A nanobody against bacterial lysyl-tRNA synthetase class 2

Target, lysyl-tRNA synthetase class 2 from bacteria (possibly one domain of it): MEREAFDSSVIAAAGYDPSVRTLEIEFVSGEVYRYFLVPARVWRELRAAGSAGSYFNAEVRDHYPEEWMPGAATR
Starting nanobody, numbered sequentially along the chain: QVQLQESGGGLVQAGGSLRLSCAASGSVSSSDIMGWYRQAPGKQREFVAISNGPVILYAGSVKGRFTISRDNAKNTVYLQMNSLEPEDTAVYYCNVGKGDDNYWGQGTQVTVSA

Predicted complex (target, then binder):
């Protein structure tokens, strides 16, 4: 999955695959998490948010099944 | 509306195999995302495998041991589970994703003894 860079103190990069409704987030810490069952609406809102970090904490964190992806950082 | 019924769970020794089935009724198409998730006591529900037909994803912990497959004529998704480990012990849930909606089954218990 390709990730795009974010201008955020929390999220370094993120990407979304609508064919399997899967979101990947690379945090500035270097950790990568994959989120499942994520509607395309959530991806669009994350990209459009004034603060992507605040949006993530409110709308993504603990809302969807997740998988830690060790060693998947591209930054 | 979509209704899901899982079956095939049970007790098995480590190294053994099980095959889970999930029969879907209602409005399900071949392009809908179907998948398996699992939840052990005291833990969050975790991803196991999903398929939208041509695209298949597996959790890293099950890759090479588990195989998801679909029978679109029966609206049924399967999970073949080989080389089972005690850490695979959980309730396994079937999911169908349609647009922004998620539909879940009741779950089927899988217990892997050492």
């Amino acid at each position: 999955m390709e990730r795009e860079a974010f201008d955020s103190s929390v999220i370094a990069a993120a990407g979304y695959d609508p064919s399997v409704r899967t979101l990947e987030i690379e945090f500035v810490s270097g950790e990568v998490y994959r989120y499942f069952l994520v509607p395309a609406r959530v991806w669009r809102e994350l990209r459009a948010a004034g603060s992507a970090g605040s949006y993530f904490n409110a709308e993504v964190r603990d809302h969807y099944p997740e998988e830690w992806m060790p060693g998947a950082a591209t930054r | 509306q979509v209704q899901l019924q899982e079956s095939g769970g049970g007790l098995v020794q480590a190294g053994g195999s099980l095959r889970l089935s999930c029969a879907a009724s209602g409005s399900v198409s071949s392009s809908d995302i179907m998948g398996w998730y699992r939840q052990a006591p005291g833990k969050q529900r975790e991803f196991v495998a999903i398929s939208n037909g041509p695209v298949i994803l597996y959790a890293g912990s099950v890759k090479g041991r588990f195989t998801i497959s679909r029978d679109n004529a029966k609206n049924t998704v399967y999970l073949q589970m080989n080389s089972l480990e005690p850490e695979d012990t959980a309730v396994y849930y079937c999911n169908v994703g349609k647009g922004d909606d998620n539909y879940w089954g009741q779950g089927t218990q899988v217990t892997v003894s050492a």
Every structure and every change in binding described here is computed by a model that scores predicted interfaces; none has been measured.

The first step takes the starting nanobody as the incumbent and makes one mutation, Asn102Phe, in the third binding loop (CDR3). Asn102 hydrogen-bonds to the target's Arg21 and rests against the target's Leu37. Does the Asn102Phe variant lose predicted affinity for the target?

Result: Yes, affinity is predicted to be lost, by a plain margin, and the starting design stays the incumbent. The model no longer places Phe102 with confidence. Phenylalanine is bulkier than asparagine and its side chain cannot hydrogen-bond, which probably costs the link to Arg21.

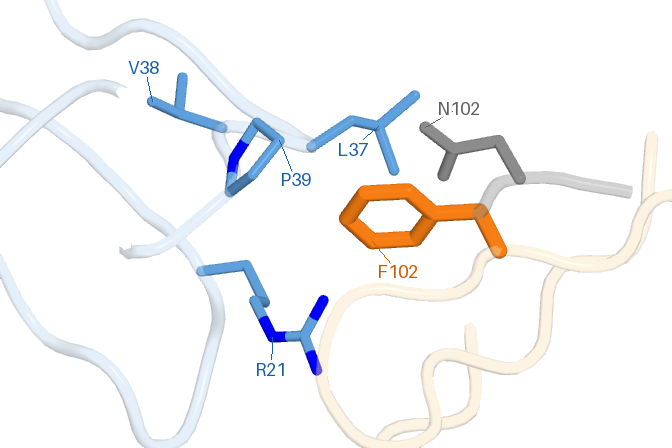
Close-up of Asn102Phe, with the old side chain in gray, the new one in orange and the target's Arg21, Leu37, Val38 and Pro39 in blue. Throughout, dashed lines are the polar contacts of just the one model drawn; the description keeps to bonds found in a majority of the models.

The next step returns to the same residue with Asn102Arg. The asparagine still bonds to the target's Arg21 and lies on its Leu37. I'd welcome your opinion on whether Asn102Arg pushes the predicted affinity of the binder up or down.

Result: Down, and a long way; the incumbent is unchanged. No reliable placement of the variant emerges. A likely reason is charge: the new arginine is positive, and so is the target's Arg21 that Asn102 was bonded to.

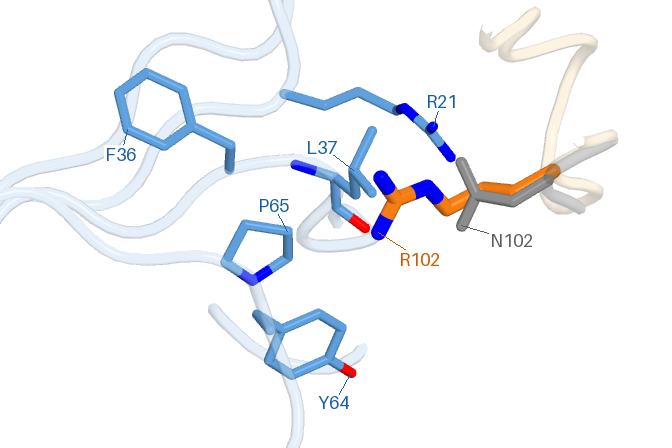
Close-up of Asn102Arg, laid onto the earlier design's pose, with the target's Arg21, Phe36, Leu37, Tyr64 and Pro65.

Now three mutations arrive together: Ile50Leu/Gly97Ala/Asp101Leu. Ile50, in the second binding loop (CDR2), rests against the target's Val20. Gly97 and Asp101, both in CDR3, have only marginal contact with the target's Arg21. Is the triple variant worse at binding the target than the incumbent, as the model sees it?

Result: No, it is predicted to be far better, and all three mutations carry forward. Leu50 now reaches the target's Phe36 as well as Val20, Ala97 lies lightly near Arg21 and Leu37, and the backbone of Leu101 hydrogen-bonds to Arg21. Elsewhere, the binder's Phe47 pairs backbone to backbone with the target's Glu66, Asn95 settles on Leu37, and Trp104 adds contact with Pro65. More nonpolar surface against nonpolar neighbors may be part of the gain, but the three changes cannot be credited separately.

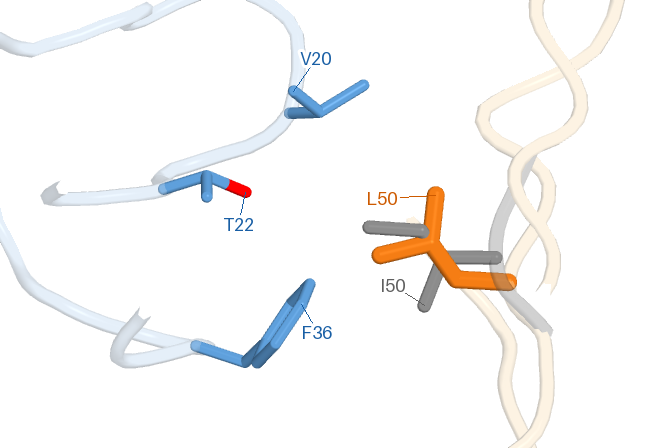
Close-up of Ile50Leu, with the target's Val20, Thr22 and Phe36.

The following step makes Ile33Gly/Leu50His/Asn102Gln on the new incumbent. Ile33, in the first binding loop (CDR1), lies against the target's Val20 and Arg21; Leu50 covers Val20 and Phe36; Asn102 bonds to Arg21 and touches Leu37. Does this variant lose predicted affinity for the target?

Result: Yes, a large loss is predicted, and the incumbent stays. None of the three new residues is placed with confidence. Glycine has no side chain and histidine is more polar than leucine, so nonpolar cover is probably lost, though the share of each mutation is unknown.

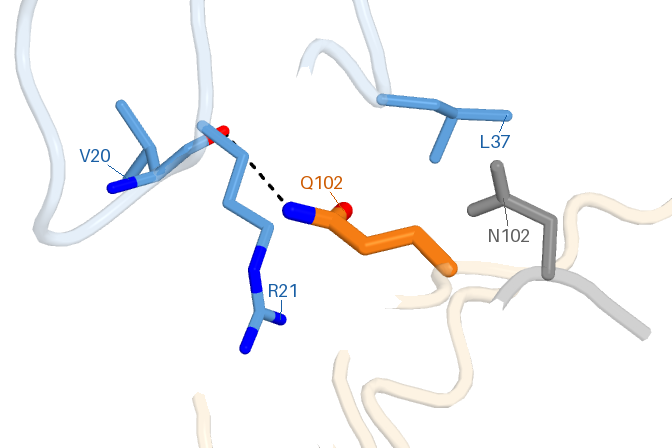
Close-up of Asn102Gln, with the target's Val20, Arg21 and Leu37.

Next come Ile33Leu/Leu50Tyr/Asn52Tyr. Ile33 and Leu50 hold the contacts just described, while Asn52, in CDR2, uses its side chain to hydrogen-bond to the backbone of the target's Ser19. I'd welcome your opinion on whether this trio pushes the predicted affinity up or down.

Result: Down, by a wide margin, with no change of incumbent. The model finds no dependable arrangement for the variant. Two tyrosines add considerable bulk to CDR2, which may crowd the surface, but the step does not show which mutation does the harm.

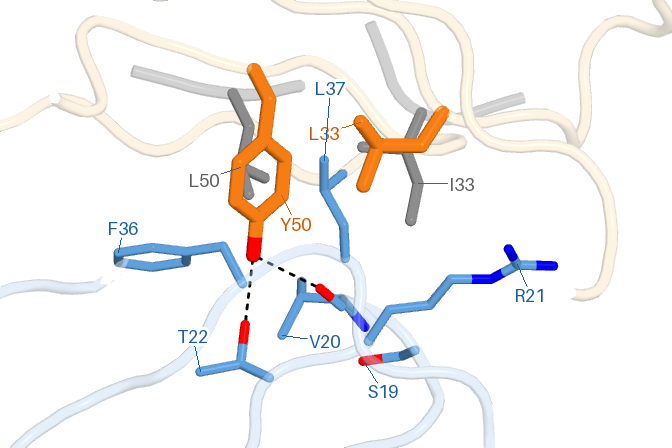
Close-up of Leu50Tyr and Ile33Leu, with the target's Ser19, Val20, Arg21, Thr22, Phe36 and Leu37.

A related pair follows, Ile33Leu/Asn52Thr, with Leu50 left in place. Ile33 still lies on the target's Val20 and Arg21, and Asn52 still bonds to the backbone of Ser19. Is this variant worse at binding the target than the incumbent, by prediction?

Result: No, it is predicted to be better, by a plain margin, and both mutations carry forward. The contacts do not explain why. Leu33 keeps Val20 but lets go of Arg21, Thr52 sits only loosely by Ser19 and Val20, and the binder's Tyr37 and Val55 give up Phe36 and Val20 respectively. What the step does show is that Leu33 is acceptable in this setting.

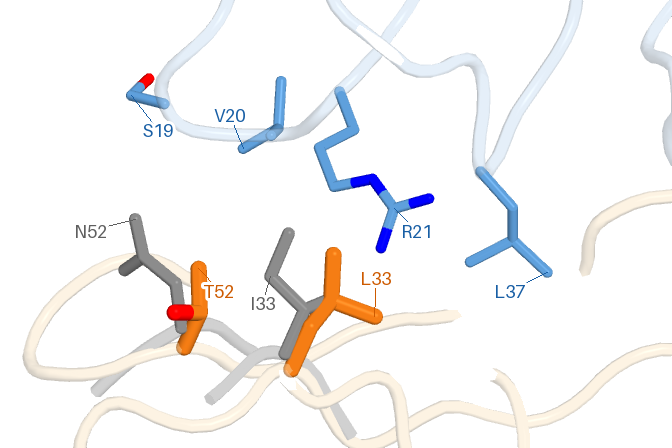
Close-up of Ile33Leu and Asn52Thr, with the target's Ser19, Val20, Arg21 and Leu37.

A single CDR3 mutation is next, Asp100Ser. In the incumbent, Asp100 makes slight contact with the target's Arg21 and Pro39. Does the Asp100Ser variant lose predicted affinity for the target?

Result: Yes, affinity is predicted to fall, plainly though not drastically, and the incumbent holds. Ser100 stays near Arg21 but loses Pro39. Serine is neutral, so a favorable attraction between the aspartate's negative charge and Arg21 has probably gone.

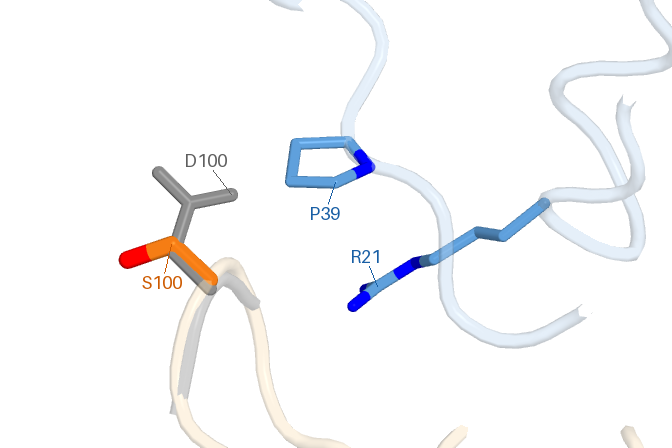
Close-up of Asp100Ser, with the target's Arg21 and Pro39.

This step combines Leu33Ala/Asn95Glu/Ala97Met. Leu33 rests on the target's Val20, Asn95 on Leu37, and Ala97 lies at the edge of contact with Arg21 and Leu37. I'd welcome your opinion on whether the combination pushes the predicted affinity up or down.

Result: Down, steeply, and the incumbent remains. The variant has no trustworthy placement. Glutamate puts a charge where Asn95 met a nonpolar leucine, one plausible cost among three that cannot be separated.

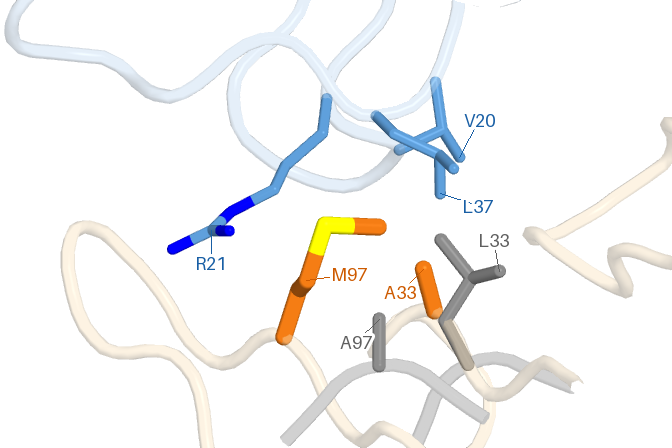
Close-up of Ala97Met and Leu33Ala, with the target's Val20, Arg21 and Leu37.

Position 102 comes up again, this time as Asn102Gly. In the present incumbent, Asn102 lies against the target's Leu37. Is the Asn102Gly variant worse at binding the target than the incumbent, in the model's view?

Result: Yes, it is predicted to be far worse, so asparagine stays. Gly102 keeps no lasting contact with the target. With no side chain, glycine has nothing to lay against Leu37.

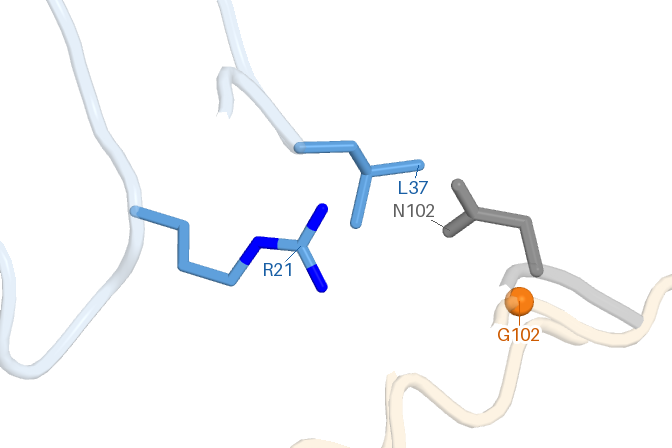
Close-up of Asn102Gly, with the target's Arg21 and Leu37.

Two mutations are made now, Leu57Glu/Asn95Leu. Leu57, in CDR2, is just within reach of the target's Arg34 and Phe36, and Asn95 rests on Leu37. Does this variant lose predicted affinity for the target?

Result: Yes, a heavy loss is predicted, and neither mutation is kept. The model cannot settle on a pose. Replacing a nonpolar leucine with a charged glutamate near Phe36 may hurt, but Asn95Leu could equally be responsible.

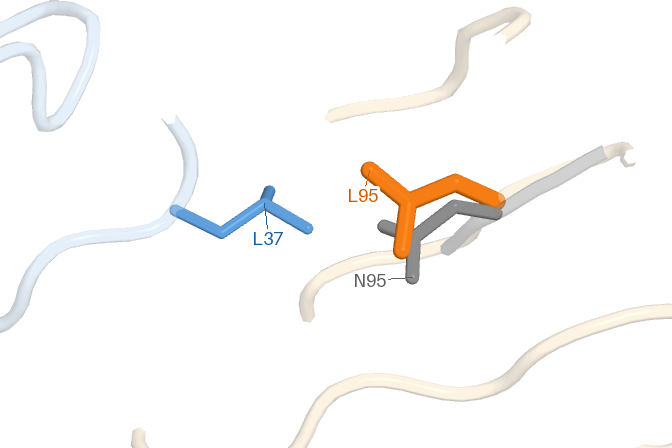
Close-up of Asn95Leu, laid onto the earlier design's pose, with the target's Leu37.

Ala59Ile stands alone in the next step. Ala59, at the end of CDR2, makes only faint contact with the target's Glu67. I'd welcome your opinion on whether Ala59Ile pushes the predicted affinity up or down.

Result: Down, and far, for such a modest contact; the incumbent is unchanged. Confidence in the placement disappears. Isoleucine is much larger than alanine, so crowding is the likeliest cause.

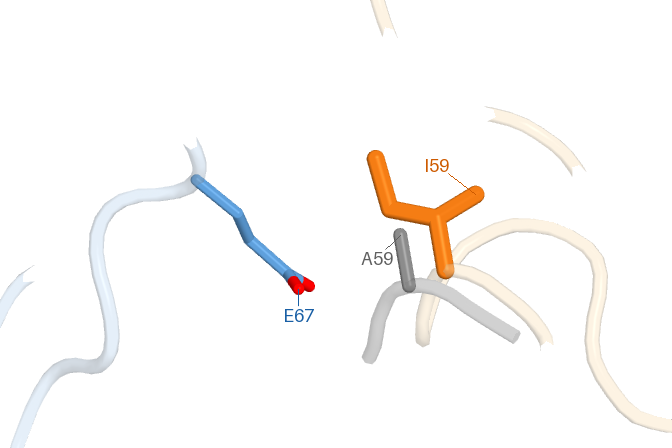
Close-up of Ala59Ile, with the target's Glu67.

Then come Leu50Phe/Val55Phe/Gly99Glu. Leu50 covers the target's Val20 and Phe36, Val55 in CDR2 sits loosely by Val20, and Gly99 in CDR3 hydrogen-bonds to Arg21 through its backbone. Is this variant worse at binding the target than the incumbent, as computed?

Result: Yes, much worse by prediction, and nothing carries forward. All three new residues lack a confident position. Each is larger than the one it replaces, so a poorer fit is likely, without any one being singled out.

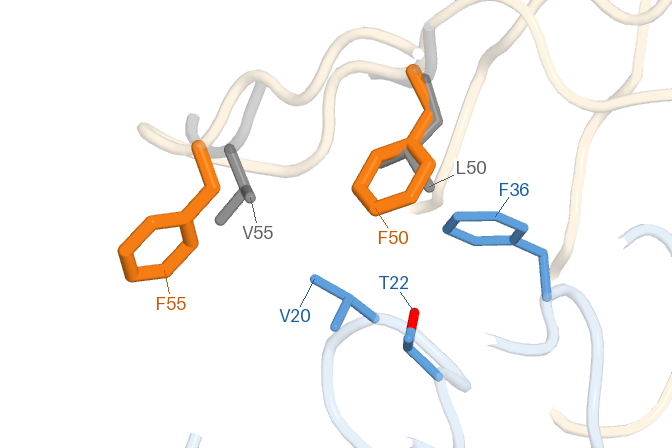
Close-up of Leu50Phe and Val55Phe, with the target's Val20, Thr22 and Phe36.

Another trio is Val55Asp/Asn95Arg/Gly99Trp. Val55 is near the target's Val20, Asn95 lies on Leu37, and Gly99 keeps its backbone bond to Arg21. Does this variant lose predicted affinity for the target?

Result: Yes, a severe loss is predicted, and the incumbent stays. The interface is no longer modelled with confidence. Two of the mutations put charges beside nonpolar target residues and the third adds a very large side chain; any of these could matter.

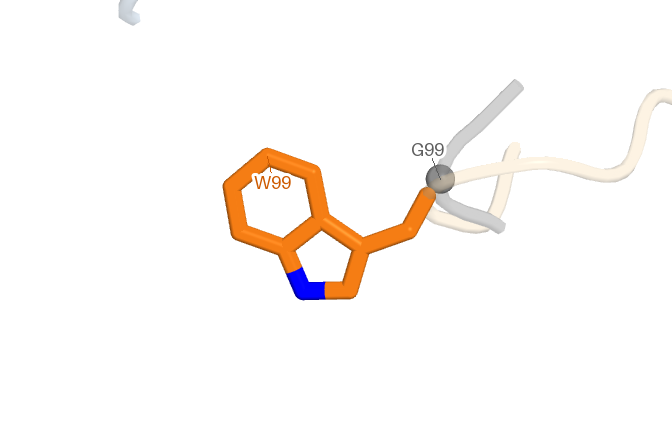
Close-up of Gly99Trp, laid onto the earlier design's pose, with no target residue close enough to be drawn.

Asp100 is mutated again, now as Asp100Tyr. It still has light contact with the target's Arg21 and Pro39. I'd welcome your opinion on whether Asp100Tyr pushes the predicted affinity up or down.

Result: Down, and further than with serine; aspartate remains. The variant has no dependable pose. Like serine, tyrosine lacks the negative charge near Arg21, and its extra bulk may account for the larger fall.

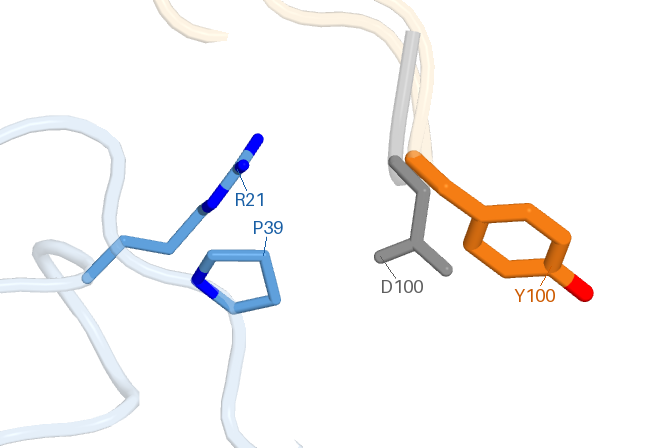
Close-up of Asp100Tyr, laid onto the earlier design's pose, with the target's Arg21 and Pro39.

The next step joins Thr52Lys/Ala59Tyr/Gly99Leu. Thr52 sits loosely by the target's Ser19 and Val20, Ala59 by Glu67, and Gly99 bonds to Arg21 through its backbone. Is this variant worse at binding the target than the incumbent, by the model's reckoning?

Result: Yes, it is predicted to be far worse, and the incumbent is kept. No new residue is placed reliably. All three side chains are bigger, and the earlier result with isoleucine makes Ala59Tyr a reasonable suspect, though not a proven one.

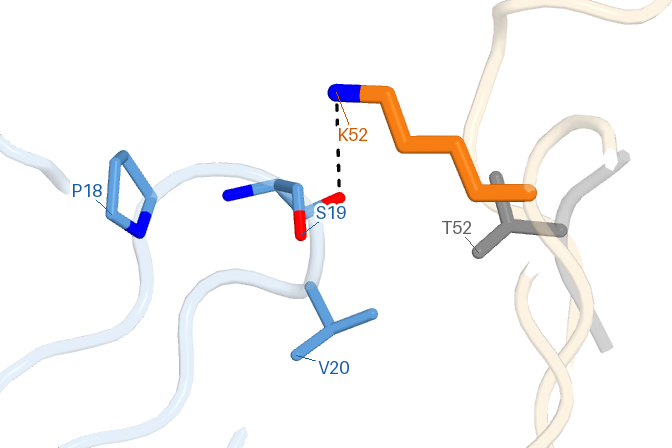
Close-up of Thr52Lys, with the target's Pro18, Ser19 and Val20.

A single mutation follows, Asn95Ser. Asn95 rests against the target's Leu37. Does the Asn95Ser variant lose predicted affinity for the target?

Result: No, it is predicted to gain affinity, by a plain margin, and Ser95 carries forward. Ser95 itself touches Leu37 less, and Leu50 lets go of Val20. In exchange, Ala97 settles against Arg21, and the side chain of Asn102 hydrogen-bonds to the backbone of Leu37. The smaller serine may leave room for these neighbors to sit better.

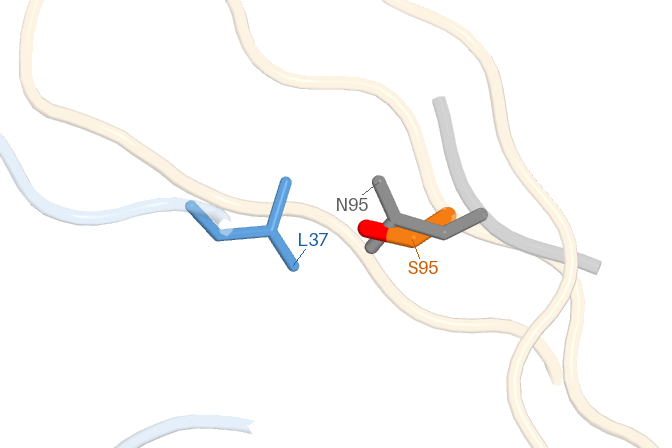
Close-up of Asn95Ser, with the target's Leu37.

With Ser95 in place, Asn102Arg is made once more. Asn102 now both rests on the target's Leu37 and bonds to its backbone. I'd welcome your opinion on whether Asn102Arg pushes the predicted affinity up or down this time.

Result: Down, again by a wide margin, and the incumbent stands. The arginine is not placed with confidence here either. Its bulk and its positive charge, close to the target's Arg21, remain the likely trouble.

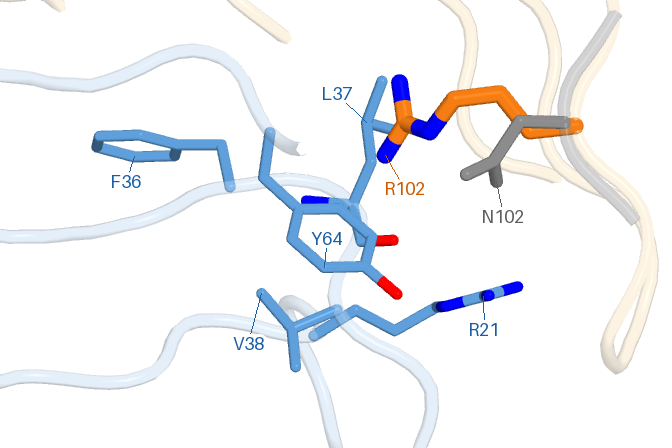
Close-up of Asn102Arg, laid onto the earlier design's pose, with the target's Arg21, Phe36, Leu37, Val38 and Tyr64.

The step after that makes Leu33Phe/Leu50Phe/Ala97Ile. Leu33 lies on the target's Val20, Leu50 on Phe36, and Ala97 on Arg21. Is this variant worse at binding the target than the incumbent, on the model's evidence?

Result: Yes, far worse by prediction, with no change of incumbent. The pose loses its certainty. All three replacements are nonpolar but larger, which suggests that fit matters here as well as greasiness; the blame cannot be divided.

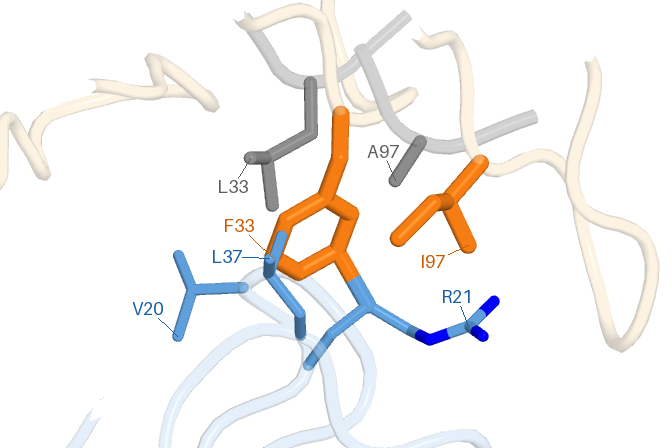
Close-up of Leu33Phe and Ala97Ile, with the target's Val20, Arg21 and Leu37.

The last step makes Ala97Asp/Gly99Gln. Ala97 rests against the target's Arg21, and the backbone of Gly99 hydrogen-bonds to the same residue. Does this variant lose predicted affinity for the target?

Result: Yes, a large loss is predicted, and neither mutation is adopted. Neither new residue has a confident position. A negative aspartate near a positive arginine might have been expected to help, so charge alone does not account for the result, and the contacts do not say which mutation is at fault.

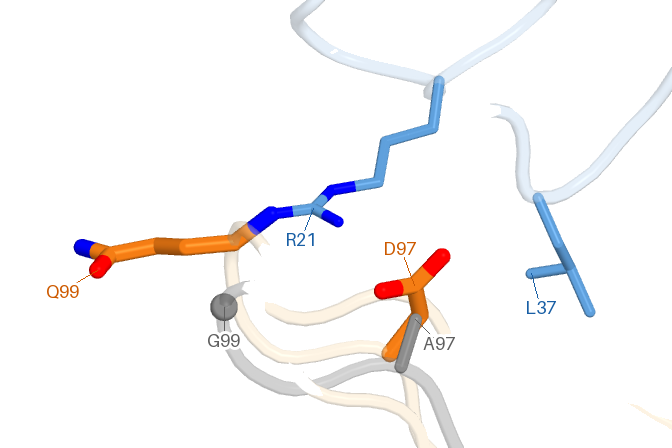
Close-up of Ala97Asp and Gly99Gln, with the target's Arg21 and Leu37.

The best design overall is therefore the incumbent that gained Asn95Ser. It differs from the starting nanobody by Ile33Leu/Ile50Leu/Asn52Thr/Asn95Ser/Gly97Ala/Asp101Leu, and it is predicted to bind far better than the start.
Best design: QVQLQESGGGLVQAGGSLRLSCAASGSVSSSDLMGWYRQAPGKQREFVALSTGPVILYAGSVKGRFTISRDNAKNTVYLQMNSLEPEDTAVYYCSVAKGDLNYWGQGTQVTVSA

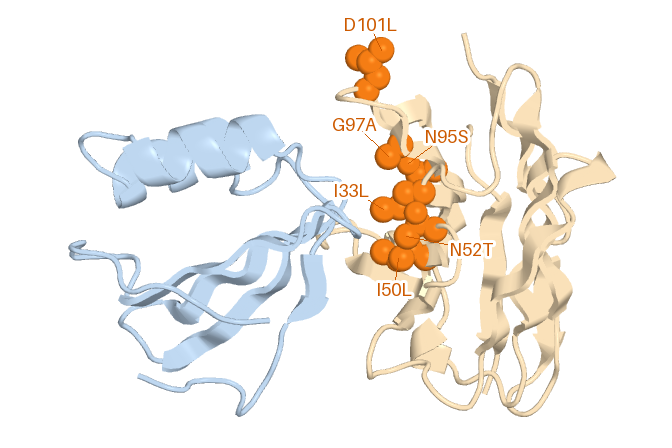
The whole final complex, with the target in pale blue, the binder in pale orange and the side chains that differ from the start as orange spheres.

What does this target want from a binder? The predictions favor medium-sized nonpolar side chains against the target's Val20 and Phe36: leucine at 33, 50 and 57. The larger or more polar replacements tried there all did badly, but always in company. The framework residues Tyr37, Phe47 and Trp104 add aromatic cover over Phe36, Leu37 and Pro65, and were never varied.

Around the target's Arg21 and Leu37, the predictions favor a compact CDR3. Asn102 has the firmest support: phenylalanine, arginine and glycine each failed there alone. Asp100 is also favored, since serine and tyrosine each lowered the prediction alone, in keeping with a useful negative charge near Arg21. Serine at 95 beat asparagine in a direct comparison. Small residues look best at 97 and 99, where Gly99 offers its backbone to Arg21, though larger ones there were only tested in combinations. Leu101 came in with a successful group, so its own worth is unsettled.

At the edge near the target's Glu67, Ala59 is best left small, as isoleucine alone was costly. Threonine at 52 is acceptable alongside Leu33, but its separate effect is unknown. What the predictions advise against is added bulk at 59 and 102, arginine at 102, and the loss of aspartate at 100; with less certainty, they also caution against charged residues at 55, 57 and 95.